Q: What chemical problem does this site pose for a binder?

A: On LEPBI_I0950, a putative regulatory protein from Leptospiraceae, greasy side chains of a helix and nearby strands lie beside glutamates and arginines. A binder has to cover the former while giving the charged groups partners or access to water. The structures and binding changes described here are all computed, not measured.

Q: The binder is a nanobody, and numbering is sequential along each chain.

Target: MSSFPVLNVGFSNVVFVSKILTILLADSAGAKRLRTEAKSENRLIDATCGRKTRSVLVLESGHILLSAIRPESLSKRLETGDNHIGEGEEESED

Starting binder: EVQLVESGGGVVQPGGSLRLSCVASRIDFSKKVMAWYRQTPGNQRDWLATITSKGTTIYADSVKGRFTVSRDNAKNTVYLQMNSLRPEDTALYYCRDTISDYWGQGTLVTVSS

The first trial changes the binder's Ile58 to Tyr. This CDR2 residue rests against the target's Leu34 and Val58. Would that likely compromise the hold?

A: Yes, the predicted hold is far weaker, and the variant cannot be placed reliably. A tyrosine ring may be too bulky for this hydrophobic patch.

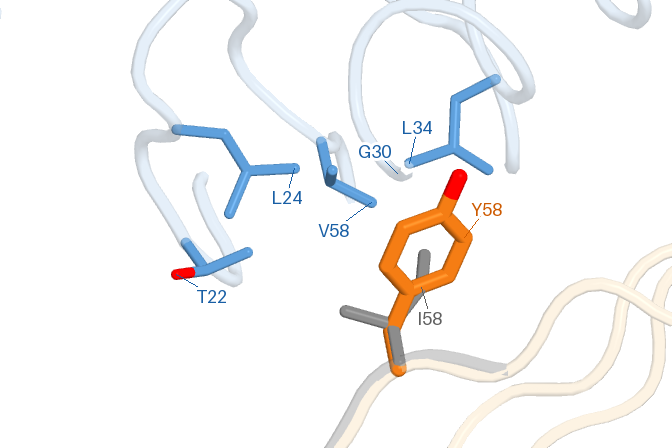
Ile58 to Tyr, overlaid on the earlier pose near target Leu34 and Val58, with the old side chain gray, the new one orange and target residues blue. Here and below, any dashes link polar atoms that lie close in one sampled model; the description keeps to bonds found in a majority of the models.

Q: Ser53 hydrogen-bonds to target Glu41. Does Ser53 to Glu, together with Ile58 to Thr, improve binding?

A: No, predicted binding is far worse, with no dependable pose. Glu53 could repel Glu41, and Thr58 brings a hydroxyl to a greasy surface, but neither can be singled out.

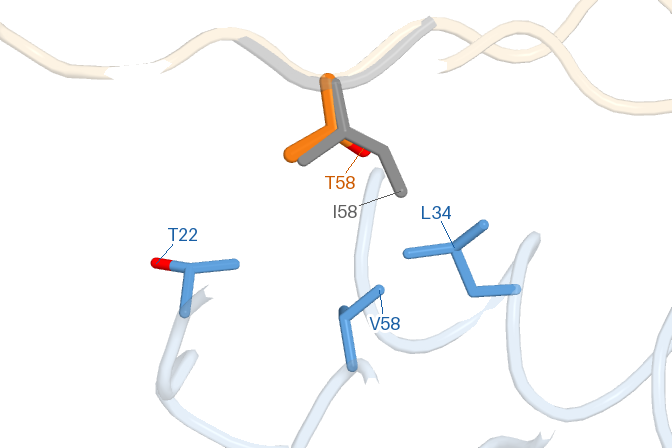
Ile58 to Thr, overlaid on the earlier pose near target Thr22, Leu34 and Val58.

Q: Thr52 in CDR2 hydrogen-bonds to Glu37 on the target's helix. Does Thr52 to Tyr raise, lower or preserve binding?

A: It lowers predicted binding sharply, leaving the pose uncertain. Tyrosine keeps a hydroxyl but carries it on a long, rigid ring that probably fits poorly against the helix.

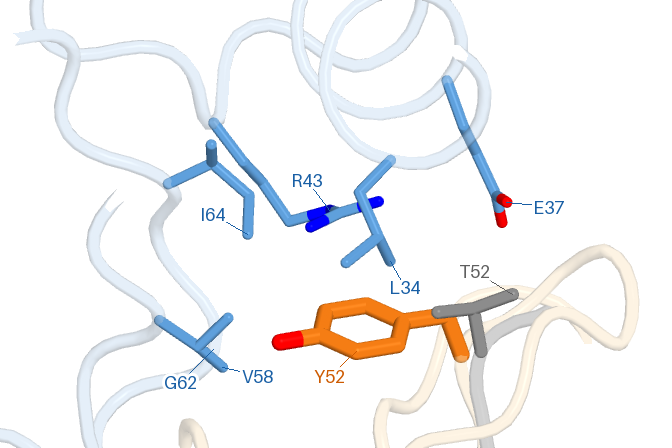
Thr52 to Tyr, with target Leu34, Glu37 and Arg43.

Q: Thr98 in CDR3 grazes the target's loop at Glu60 and Ser61, plus Gly62. What would you anticipate from Thr98 to His?

A: A predicted decline, with no trustworthy placement. The ring may need more room than this turn allows.

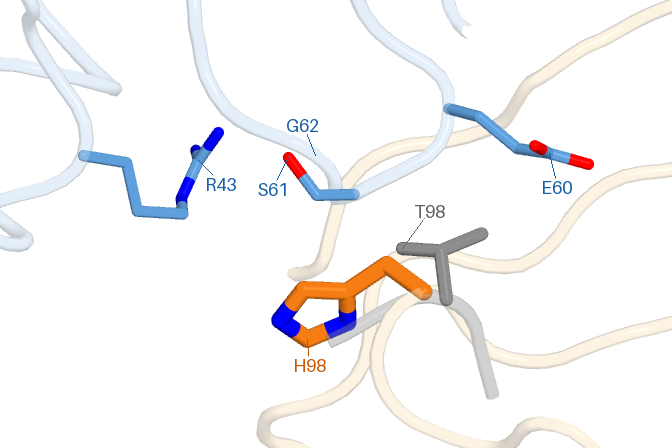
Thr98 to His, with target Glu60, Ser61 and Gly62.

Q: Its neighbor Ile99 leans on target Arg43. Is the Ile99 to Trp variant stronger or weaker than the baseline?

A: Neither; it is predicted to bind about equally. Trp99 meets target His63, and both it and Thr98 hydrogen-bond to the backbone of Ser61. Binder Trp47 reaches target Thr22, but Arg96 loses its bond to the target's Glu60 backbone. Gains and losses may cancel, and the starting design remains the baseline.

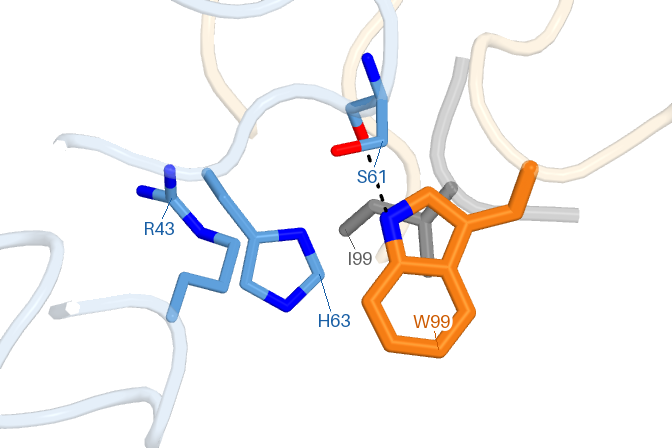
Ile99 to Trp, with target Arg43, Ser61 and His63.

Q: Thr52 bonds to target Glu37, while Gly55 has no steady contact. Would Thr52 to Gln with Gly55 to Arg mature affinity?

A: No, predicted affinity stays flat, so neither is kept. Gln52 lies against target Leu34 and Glu37, which Arg55 only brushes. Ser53 and the Lys54 backbone gain hydrogen bonds to Glu37, while Ser53 releases Glu41 and Arg96 releases the Glu60 backbone. This looks like an even trade.

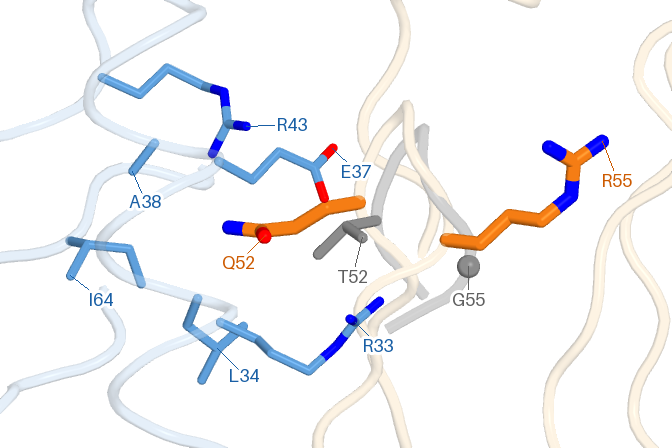
Thr52 to Gln and Gly55 to Arg, with target Leu34, Glu37 and Ala38.

Q: Arg96 in CDR3 hydrogen-bonds to the backbone of target Glu60. Would Arg96 to Tyr likely loosen the hold?

A: Yes, the modelled hold weakens and the pose becomes doubtful. Other variants lose that bond without a net cost, so the missing positive charge beside Glu60, or the ring's shape, may matter more.

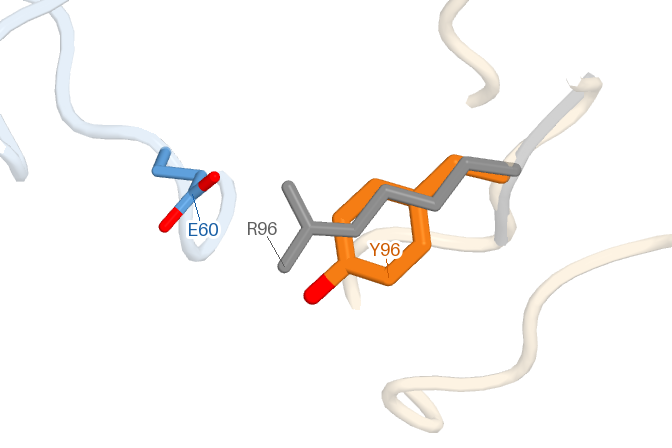
Arg96 to Tyr, with target Glu60.

Q: Thr57 has no steady contact, and Ile58 touches target Leu34 and Val58. Does Thr57 to Ser with Ile58 to Val improve binding?

A: Yes, predicted binding goes up, and this becomes the baseline. Ser57 still makes no steady contact, the binder's Val58 shifts to target Leu24, and Trp47 gains target Thr22. A smaller hydrophobic side chain may seat better on the strand, though the two mutations are not separated.

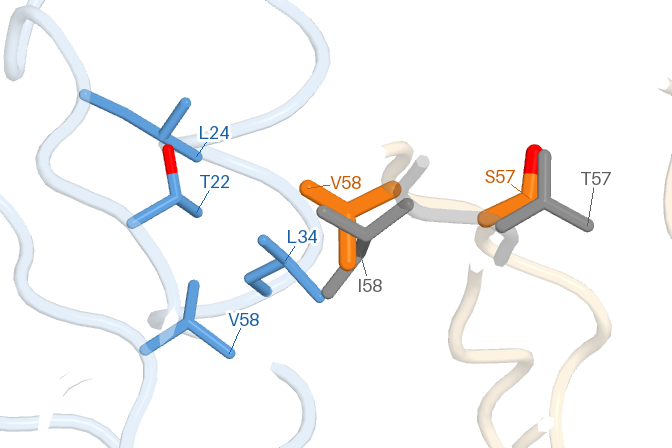
Ile58 to Val and Thr57 to Ser, with target Thr22, Leu24, Leu34 and Val58.

Q: Ser53 still bonds to target Glu41. Does Ser53 to Ala raise, lower or preserve binding?

A: It preserves predicted binding, and the baseline stands. Alanine only skims Glu41, suggesting that this hydrogen bond is worth little, perhaps because water can replace it.

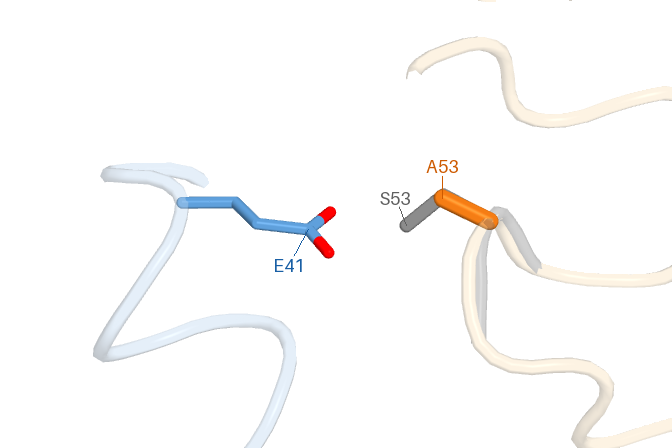
Ser53 to Ala, with target Glu41.

Q: Lys54 in CDR2 lies along target Glu37. What would you expect from Lys54 to Tyr?

A: A large predicted decline. Yet tyrosine touches target Glu37 and Glu41 and hydrogen-bonds to Ser40. The added contacts probably cannot make up for removing a positive charge beside these glutamates.

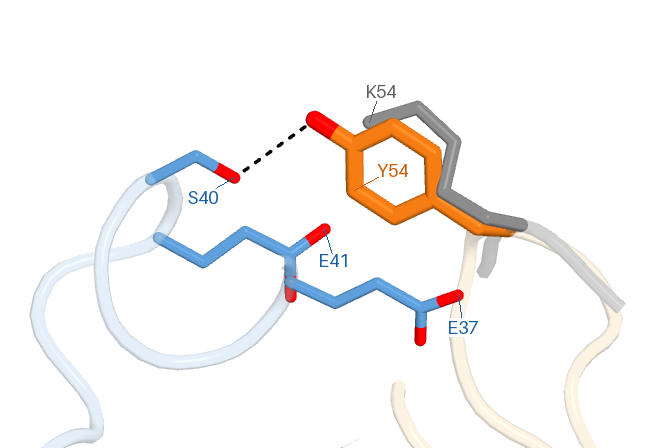
Lys54 to Tyr, with target Glu37, Ser40 and Glu41.

Q: Thr98 now sits against target Ser61. Does Thr98 to Phe give a stronger or weaker binder?

A: A much weaker one in the prediction, without a reliable pose. Histidine also fares poorly here, so ring bulk is a plausible shared cause.

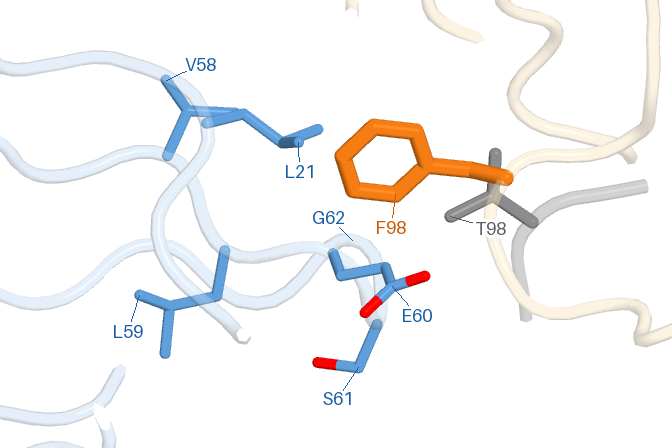
Thr98 to Phe, with target Glu60, Ser61 and Gly62.

Q: Thr56 in CDR2 touches target Leu34 and hydrogen-bonds to Glu37. Would Thr56 to Leu mature affinity?

A: No, it severely erodes predicted affinity, and no convincing pose emerges. Leucine is larger and cannot hydrogen-bond to Glu37; either could be responsible.

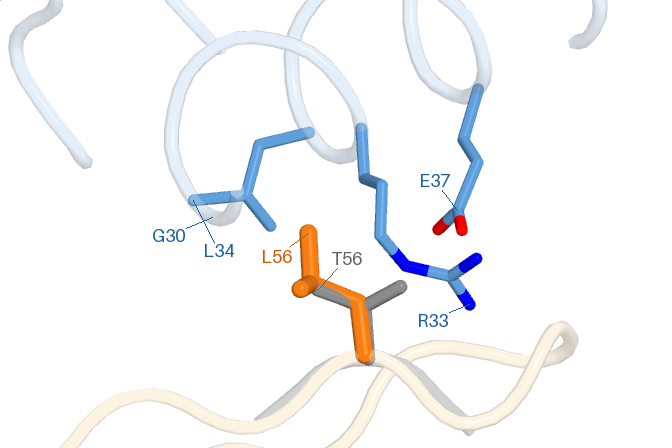
Thr56 to Leu, overlaid on the earlier pose near target Arg33, Leu34 and Glu37.

Q: From those same Thr56 contacts, would Thr56 to Ile, with the noncontacting Ser57 returned to Thr, likely compromise the hold?

A: Yes, greatly, in the prediction, and the placement is again uncertain. Isoleucine keeps threonine's branching but lacks its hydroxyl. That loss is a likely cause, though position 57 may contribute.

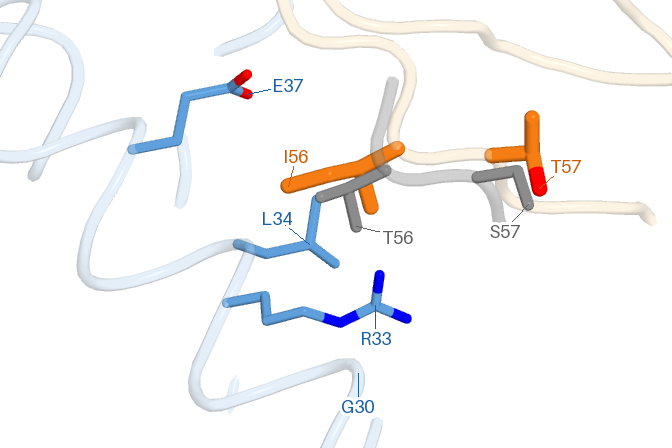
Thr56 to Ile and Ser57 to Thr, with target Arg33, Leu34 and Glu37.

Q: Thr50 in CDR2 lightly touches target Leu21. Does Thr50 to Leu improve binding?

A: Yes, predicted binding rises, making this the new baseline. Leu50 only brushes the target's Leu21 and Val58, while the binder's Val58 gains target Leu34. Arg96 now rests against Glu60 without the backbone bond. Leucine may round out the hydrophobic patch, but its light contacts do not fully explain the gain.

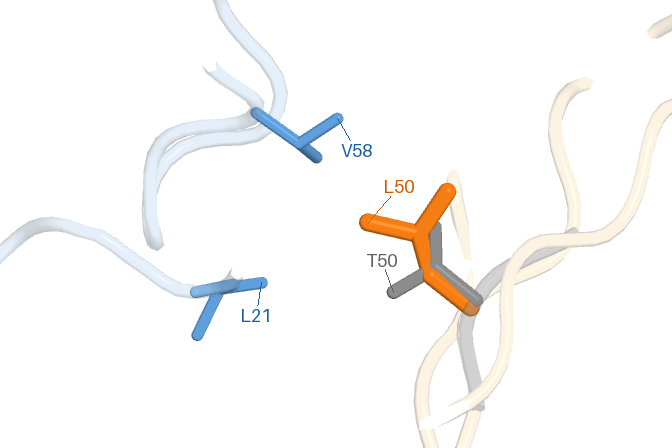
Thr50 to Leu, with target Leu21 and Val58.

Q: Thr56 still meets target Leu34 and bonds to Glu37. Does Thr56 to Val raise, lower or preserve binding?

A: It lowers predicted binding steeply. Valine touches target Arg33 and Leu34 but loses the Glu37 bond, and new contacts to Glu37 from Thr52, Ser53 and Lys54 do not compensate. Valine is nearly threonine's shape, so the missing hydroxyl is the best explanation, and it fits leucine and isoleucine too.

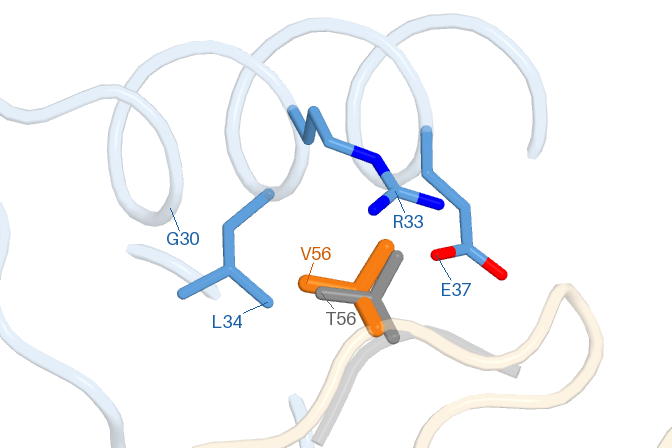
Thr56 to Val, with target Arg33, Leu34 and Glu37.

Q: Val33 in CDR1 contacts target Arg43, while Lys54 lies along Glu37 and now forms a salt bridge with Glu41. What would you anticipate from Val33 to Thr with Lys54 to His?

A: A large predicted decline. Thr33 has no steady contact. His54 still touches Glu37 but offers Glu41 only a hydrogen bond. Histidine is mostly uncharged, so this echoes Tyr54, although losing the Arg43 contact could also matter.

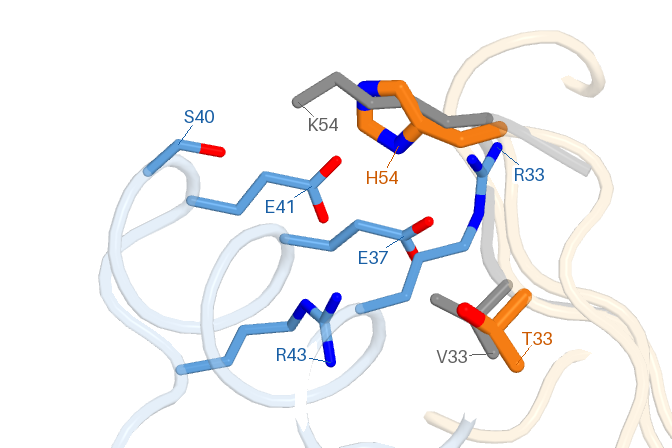
Lys54 to His and Val33 to Thr, with target Glu37, Glu41 and Arg43.

Q: Thr52 still bonds to target Glu37. Does Thr52 to Gln alone give a stronger or weaker binder than the baseline?

A: A stronger one, by prediction, and it is kept. Gln52 lies against target Leu34 and Glu37 and hydrogen-bonds to the Leu34 backbone. Ser53 trades Glu41 for Glu37, which also bonds to the backbones of Ser53 and Lys54. Flexible glutamine apparently fits where tyrosine does not. The earlier, neutral pairing with Arg55 uses a different baseline, so arginine cannot be blamed with certainty.

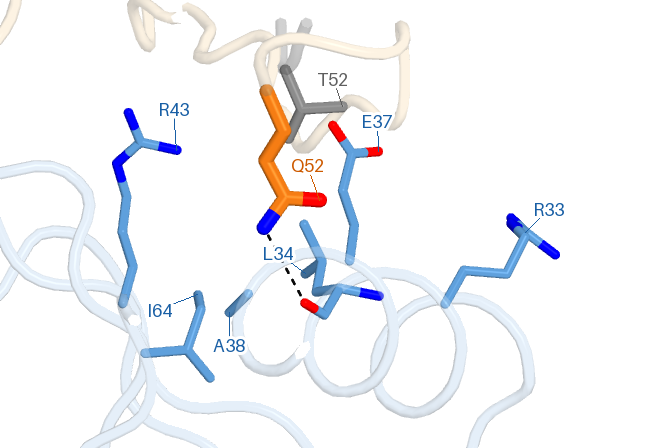
Thr52 to Gln, with target Leu34, Glu37 and Ala38.

Q: Which design is best overall?

A: That last one, carrying Thr50 to Leu, Thr52 to Gln, Thr57 to Ser and Ile58 to Val. It is predicted to bind far better than the start, with moderate confidence in its interface.

Final binder: EVQLVESGGGVVQPGGSLRLSCVASRIDFSKKVMAWYRQTPGNQRDWLALIQSKGTSVYADSVKGRFTVSRDNAKNTVYLQMNSLRPEDTALYYCRDTISDYWGQGTLVTVSS

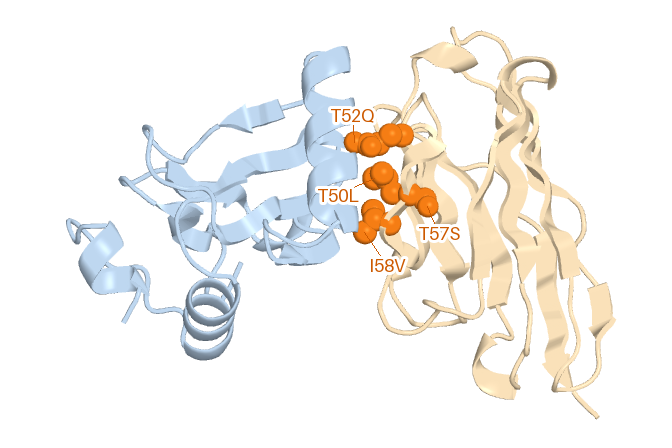
The final complex, with the target pale blue, the binder pale orange and side chains that differ from the start as orange spheres.

Q: What does this target want from a binder?

A: The predictions favor a CDR2 that surrounds target Glu37 with hydrogen-bond donors, from the Thr56 hydroxyl, Ser53 and the loop's backbone. They favor flexible, polar Gln52 against the helix and positively charged Lys54 near its glutamates, while position 53 tolerates alanine on an earlier baseline.

Over the target's Leu21, Leu34 and Val58, they favor hydrophobic side chains: the binder's Leu50 and Val58, alongside framework Trp47. At the target's loop, they favor Arg96, which ends in a salt bridge with Glu60, and compact Thr98 against Ser61. Binder Tyr37 also bonds to Glu60, and Lys31 and Val33 meet Arg43, though none of these is varied alone.

The predictions disfavor purely hydrophobic replacements at position 56 and the aromatic rings tried at 52, 54, 58, 96 and 98. Only position 99 accepts a ring, and with no predicted gain.